# Nanobody substitutions against a bacterial ribonuclease inhibitor

Target, a bacterial ribonuclease inhibitor: MSDKPVIEIDGARFRTLNGFYDEIERALLGPGVRWGRNLDAFNDVLRGGFGITPAGGFVIRWRRSARSRERLGVGRGGQQLFDTLVEIIRVHGPGGEEAEDGVDLELL

Starting nanobody: QVQLQESGGGLVQPGGSLRLSCAASGDVSTIYGVGWYRQSPGKQRELVATIFKSGNIAHVYSVKGRFTISRENAKNAWYLQMNSLKPEDTGVYYCHAKLRGRLESWGQGTQVTVSS

Here is the predicted structure of the unmutated complex.
């Protein structure tokens, strides 16, 4: 199945992890949903079950992702936050431990 | 497969309280999260609240501070405590389980009526 819904995230629209969570909320969850807004909660969101998450999976198209890597910086422990977010997404897609969740990632 | 059984709906006056229960049976280890959706007459089914296996919670803003979702692991049961009920909360409440592989299971629904 090659025509999964596309969820666009734009690296030009945020500079911080909280800004990334705003984009996820806008693009994937929809208005009026309150959620945990932390990395574990982001992982749960990728599993689906919030109103607008597609049953067959979806594609996260992350435009200007190099800008996100620059802007998000490093988190606790010294790892790049961008890399952490990408690792979380990839758990749910090809080659990941929960690949059956059907989340594809396009870094542009 | 997972089967869900809801209970606890009913008629209540504005400002009152109800507690919904959802019991799961079958392949309960495949459950990633359980929550409630509601459907008011003439409207689409909407998320109310869900609790994930991780313990993380999501809910619609309109129920903030009024509804509390919880889980009792020993019983494979989930609860929605609904306080300060408003006529706008009237609808059929469906228990919903999110399962591995983006599969889903739905209960049959329980009616909640808040009558002024």
């Amino acid at each position: 199945m090659s025509d999964k819904p596309v969820i666009e995230i734009d690296g030009a629209r945020f500079r911080t992890l909280n800004g990334f969570y705003d984009e996820i909320e806008r693009a994937l969850l929809g208005p009026g949903v309150r959620w945990g807004r932390n990395l574990d909660a982001f992982n749960d969101v990728l599993r689906g079950g919030f109103g607008i998450t597609p049953a067959g999976g979806f594609v996260i198209r992350w435009r200007r992702s190099a800008r996100s890597r620059e802007r998000l910086g490093v988190g606790r422990g010294g790892q790049q936050l961008f890399d952490t977010l990408v690792e979380i997404i990839r758990v749910h897609g090809p080659g990941g431990e929960e690949a059956e969740d059907g989340v594809d990632l396009e870094l542009l | 497969q997972v089967q869900l059984q809801e209970s606890g709906g009913g008629l209540v006056q504005p400002g009152g309280s109800l507690r919904l229960s959802c019991a799961a049976s079958g392949d309960v280890s495949t459950i990633y999260g359980v929550g409630w959706y509601r459907q008011s007459p003439g409207k689409q089914r909407e998320l109310v609240a869900t609790i994930f296996k991780s313990g993380n919670i999501a809910h619609v803003y309109s129920v903030k501070g009024r509804f509390t979702i919880s889980r009792e692991n020993a019983k494979n049961a989930w609860y929605l405590q609904m306080n300060s009920l408003k006529p706008e909360d009237t609808g059929v409440y469906y228990c919903h389980a999110k399962l591995r592989g983006r599969l889903e299971s739905w209960g049959q629904g329980t009616q909640v009526t808040v009558s002024s």

Every structure and binding outcome here was predicted by computation, and none was measured. Numbering is sequential along each chain.

## Y32->I

Binder Y32, in CDR1, rested against target R47. When Y32->I was introduced, the predicted complex was about as tight as the starting one. I32 kept that contact, suggesting that it did not require an aromatic ring. Binder Y37 and R102 gained contacts without a net benefit, and the substitution was not kept.

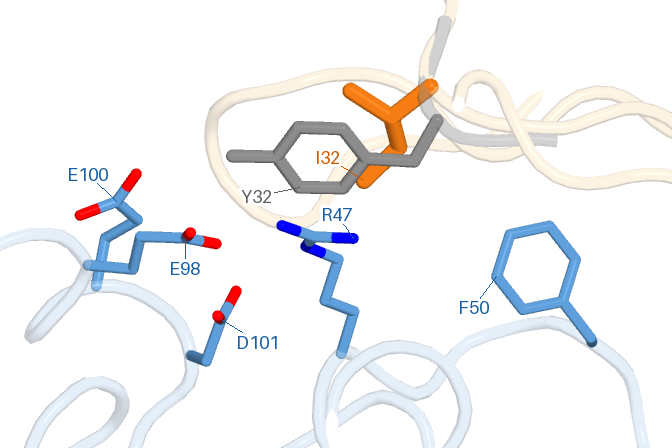
Y32->I near target R47 and F50, with the old side chain gray, the new one orange and target residues blue. These views use one predicted model apiece and draw its polar contacts as dashes; the discussion ignores those that don't recur across predictions.

## S54->N

Binder S54, in CDR2, hydrogen-bonded to target D44. The S54->N mutant's predicted affinity was lower than that of the best design so far. No reliable binding geometry emerged, so the cause remained uncertain, though asparagine may have been too long for this spot.

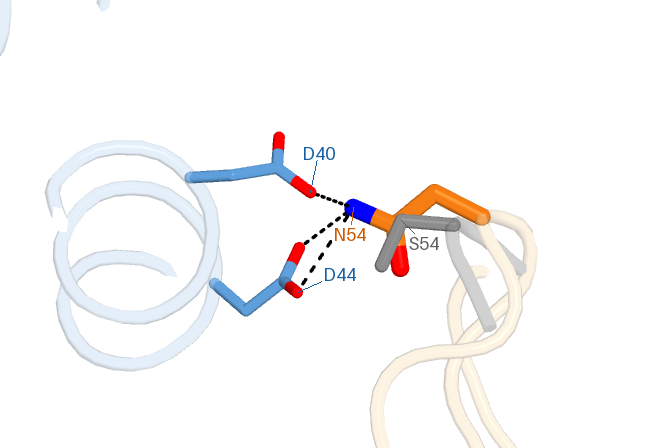
S54->N near target D40 and D44.

## G101->Y

Binder G101, in CDR3, only grazed target E100 and D101. The prediction for G101->Y was that binding went up. Y101 packed against target E100, probably supplying surface that glycine lacked. In the binder's framework, Y37 engaged target G51 and L47 met target I52, while binder R102 lost its packing with target D101. The substitution was carried forward.

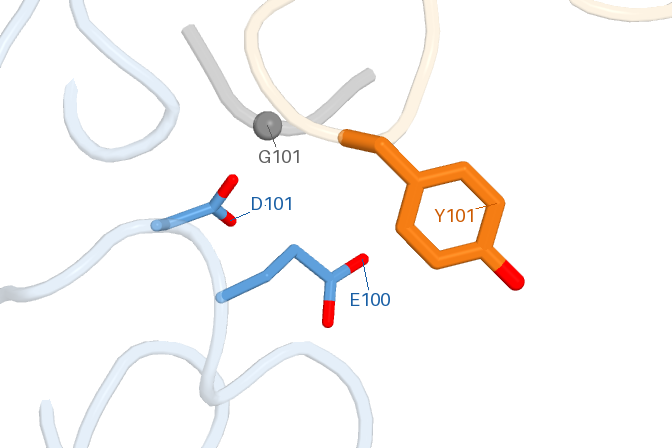
G101->Y near target E100 and D101.

## H59->W

Binder H59, in CDR2, lay against target R34 and shared a backbone-to-backbone hydrogen bond with it. The modelled effect of H59->W left target engagement comparable to the best design so far. W59 kept both interactions, plausibly because a backbone bond depends little on the side chain. Histidine was retained.

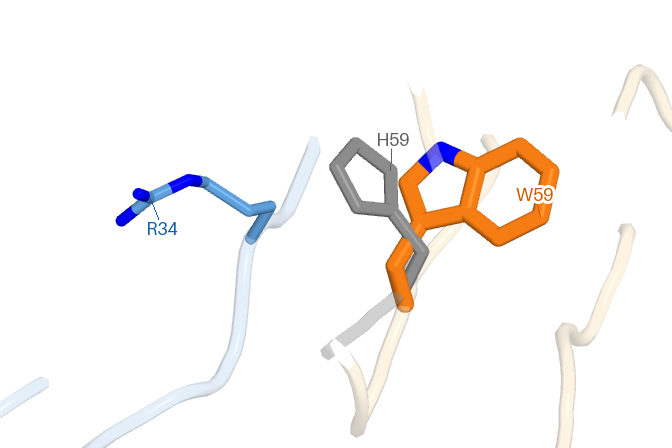
H59->W beside target R34.

## F52->G

Binder F52, in CDR2, packed against target D44 and F50. F52->G was predicted to weaken binding. Glycine hardly reached either residue, and binder Y37 lost contacts with target F50 and G51. New contacts elsewhere apparently could not replace the ring's broad nonpolar surface.

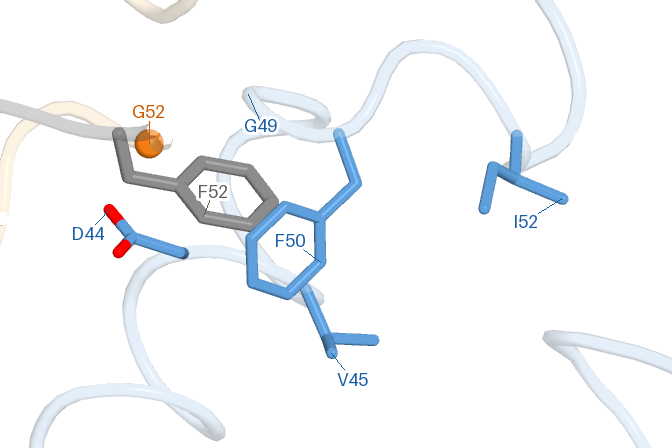
F52->G near target D44, G49 and F50.

## R100->G

Binder R100, in CDR3, made only glancing contact with target E97 and E100. With R100->G in place, the modelled complex was weaker. G100 had no persistent partner, and hydrogen bonds were lost between binder N56 and target N38 and between binder K98 and target R47. Arginine may have offered useful positive charge near the glutamates, or glycine may have loosened the loop.

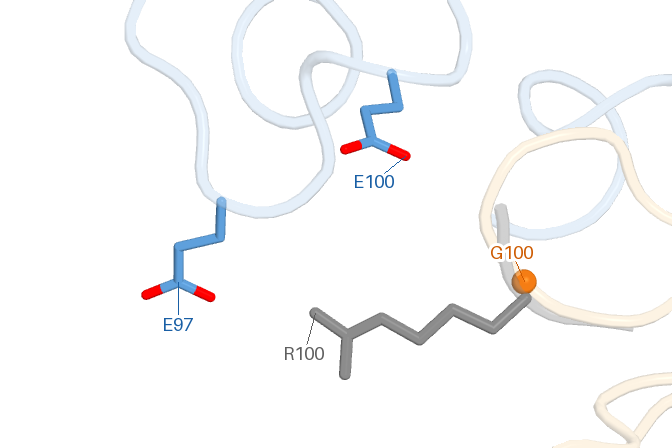
R100->G near target E97 and E100.

## S54->R

Binder S54 still held its hydrogen bond to target D44. Predicted affinity for the S54->R mutant fell below that of the best design so far. R54 formed a salt bridge with target D40 instead, while binder Y37, L47 and N56 each lost a contact. The short bond to D44 seemed to suit this site better than a longer reach to another acid.

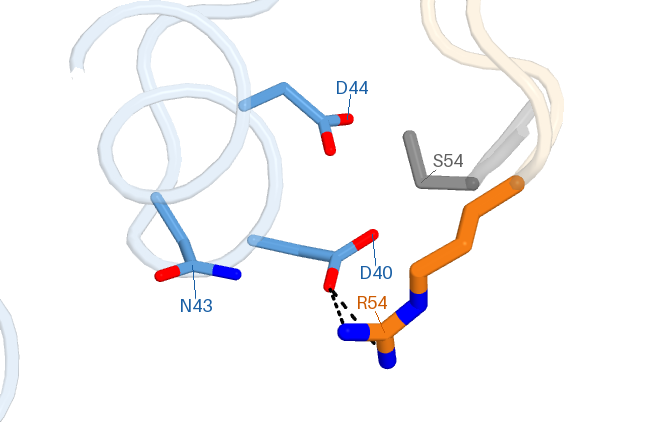
S54->R near target D40, N43 and D44.

## I57->S

Binder I57, in CDR2, only skimmed target R34, W35 and G36. For I57->S, computed binding was down. Serine's contacts were equally faint and did not explain the result. Binder H59 stopped packing against target R34, and binder Y37 against target G51, so isoleucine may have helped by supporting the nanobody's local shape.

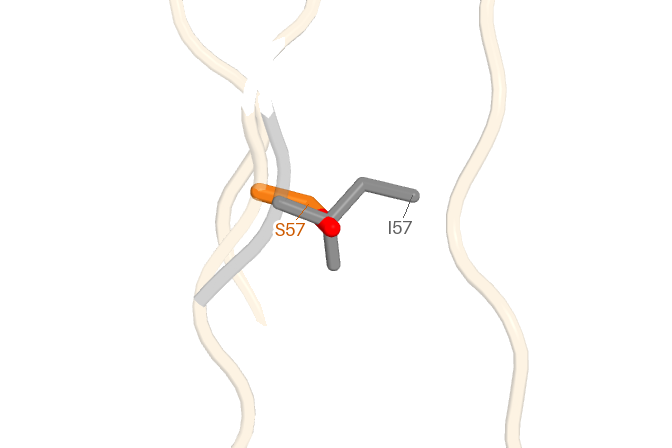
I57->S, with no target residue near enough to be drawn.

## F52->V

Binder F52's ring lay across target D44 and F50. The predicted effect of F52->V was reduced engagement relative to the best design so far. V52 touched both residues and target G49, but binder Y37 lost its hold on target F50 and G51, as it had with glycine. Hydrophobic character alone seemed insufficient, and the ring's size or shape probably mattered.

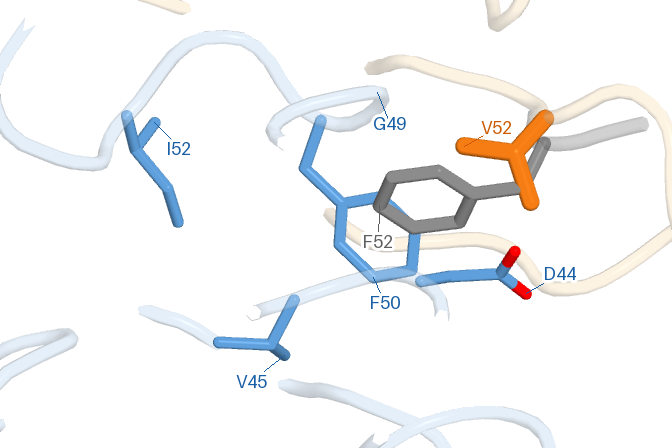
F52->V near target D44, G49 and F50.

## N56->F

Binder N56, in CDR2, hydrogen-bonded to target N38 and leaned on target A41. The computation indicated that N56->F weakened binding. F56 touched target R34, W35, A41, V45 and I52, but could not make the bond to N38, and binder Y37 lost its backbone bonds to target F50 and G51. The bulky ring likely gained its packing by disturbing the polar fit.

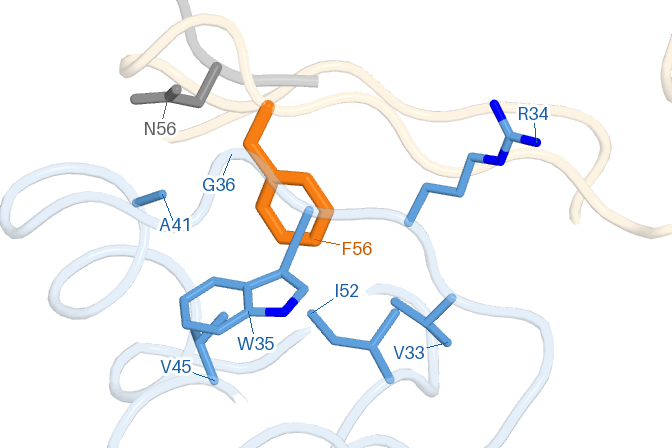
N56->F among target R34, W35, A41, V45 and I52.

## K98->R

Binder K98, in CDR3, hydrogen-bonded to the backbone of target R47 and G48 and packed against target F50. Once K98->R was introduced, the predicted complex was tighter. R98 kept both bonds, packed against target R47 and G49, and added a salt bridge to target D101. Its branched guanidinium group probably let it serve the backbone and the acid together. The substitution joined Y101 in the best design so far.

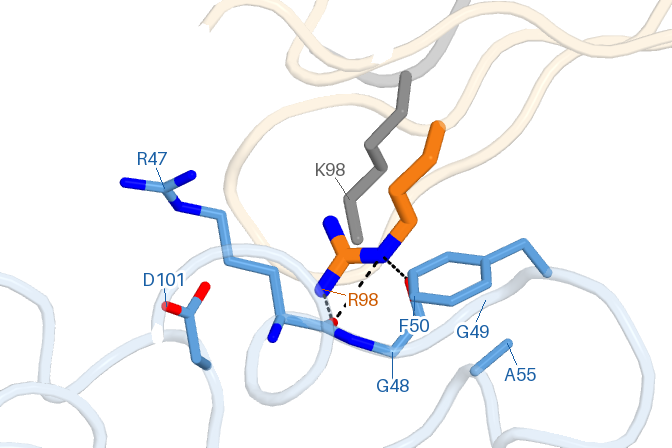
K98->R near target R47, G48, G49 and D101.

## S54->K

Binder S54 remained paired with target D44. The S54->K mutant's predicted affinity was far lower than that of the best design so far. Like arginine, lysine gave up the D44 bond for a salt bridge to target D40. Every replacement tried here was larger than serine and fared worse, which suggested a need for a small hydrogen-bond donor.

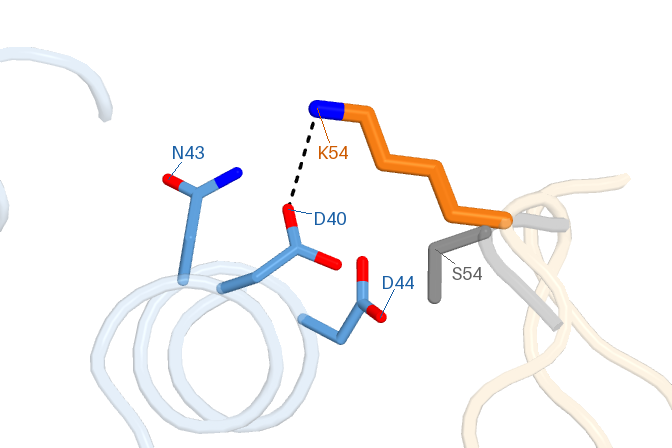
S54->K near target D40, N43 and D44.

## F52->N

Binder F52 continued to cover target D44 and F50. The call for F52->N was that predicted binding went sharply down. The mutant could not be placed reliably on the target, so its contacts were unknown. A small polar amide was presumably a poor substitute for a ring beside target F50.

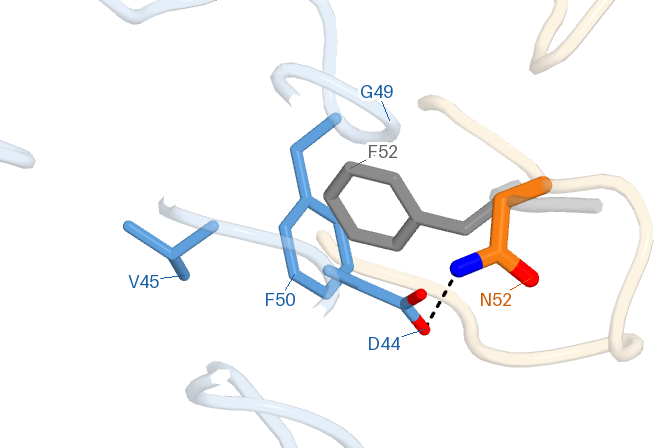
F52->N near target D44, V45 and F50.

## E104->S

Binder E104, in CDR3, just brushed target G49. In the model, E104->S greatly reduced engagement relative to the best design so far. S104 made no lasting target contact, but so small a change did not explain the drop. Glutamate may have helped organize the arginine-rich CDR3 from within.

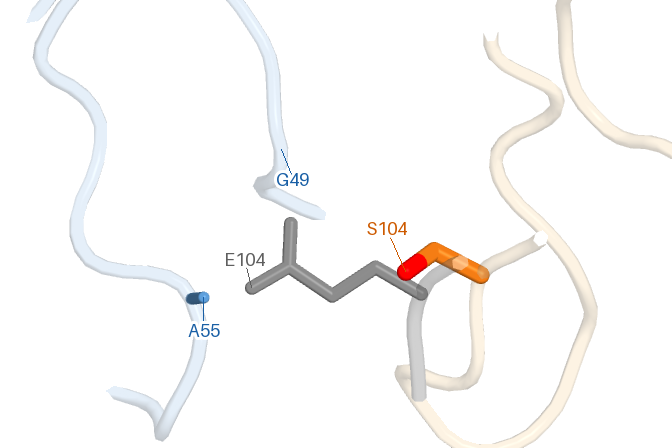
E104->S near target G49 and A55.

## Y32->L

Binder Y32 still packed against target R47. Y32->L was predicted to strengthen binding. L32 touched target R47 and F50 only lightly, but binder R100 gained packing with target E98, and binder Y101 gained a backbone hydrogen bond to target E100. Leucine may have let CDR3 settle better. Isoleucine had been neutral, though before Y101 and R98 were present, so the difference could reflect either shape or context. The substitution was carried forward.

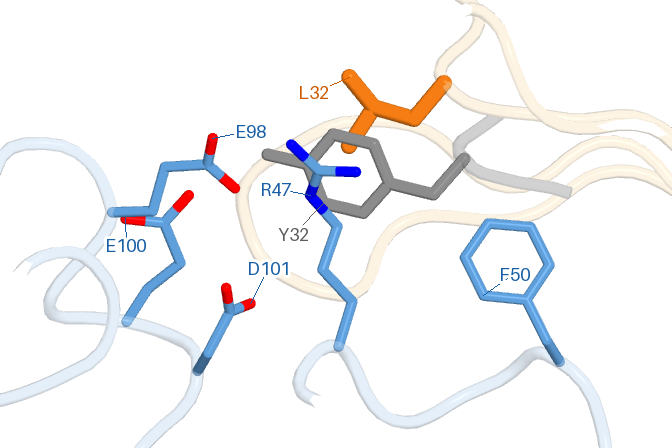
Y32->L near target R47, F50, E98 and E100.

## R98->H

Binder R98 bonded to the backbone of target G48, packed against target F50 and formed a salt bridge with target D101. When R98->H was introduced, the modelled complex was weaker. H98 kept the G48 bond and touched target R47 and G49, but the salt bridge disappeared, and binder Y37, L47 and N56 traded or lost contacts. Shorter and mostly uncharged, histidine was probably unable to pair with D101. Arginine stayed.

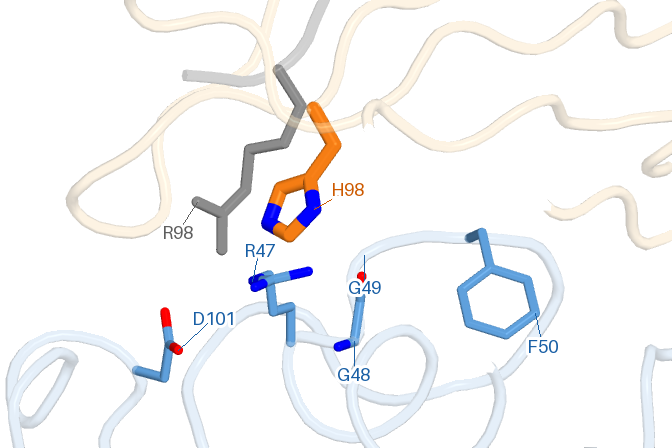
R98->H near target G48, F50 and D101.

## The final design

The best design overall combined Y32->L, K98->R and G101->Y. It was predicted to bind far better than the starting nanobody, with a confidently modelled interface.

Final sequence: QVQLQESGGGLVQPGGSLRLSCAASGDVSTILGVGWYRQSPGKQRELVATIFKSGNIAHVYSVKGRFTISRENAKNAWYLQMNSLKPEDTGVYYCHARLRYRLESWGQGTQVTVSS

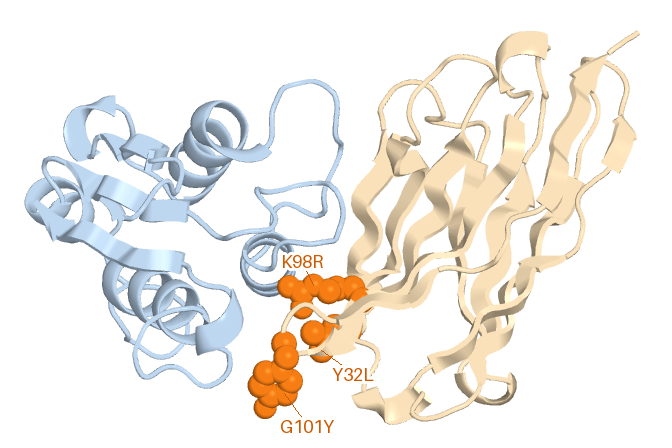
The final complex, with the target pale blue, the binder pale orange and the side chains changed by Y32->L, K98->R and G101->Y as orange spheres.

## What this target wants from a binder

The predictions favored a close CDR2 fit: an aromatic ring at binder 52 against target D44 and F50, a small serine at 54 bonding to target D44, and asparagine at 56 bonding to target N38. Binder Y37, L47 and T50 met the target's loop from F50 to I52. Binder H59 and Y61 made backbone bonds to target R34 and G32, and position 59 tolerated tryptophan.

In CDR3, the predictions favored arginine at 98, linking the target's G48 backbone and D101. Binder R100 and Y101 engaged the acidic stretch from target E97 to E100, and binder R102 bonded to the target backbone at G56 and E100. Leucine was preferred at binder 32, possibly for its effect on this loop.

The predictions disfavored shrinking binder F52, enlarging S54 even to gain a salt bridge, placing a bulky ring at 56, and using histidine at 98. They also argued against trimming binder I57, R100 or E104, each of which mattered even when its direct contact with the target was faint.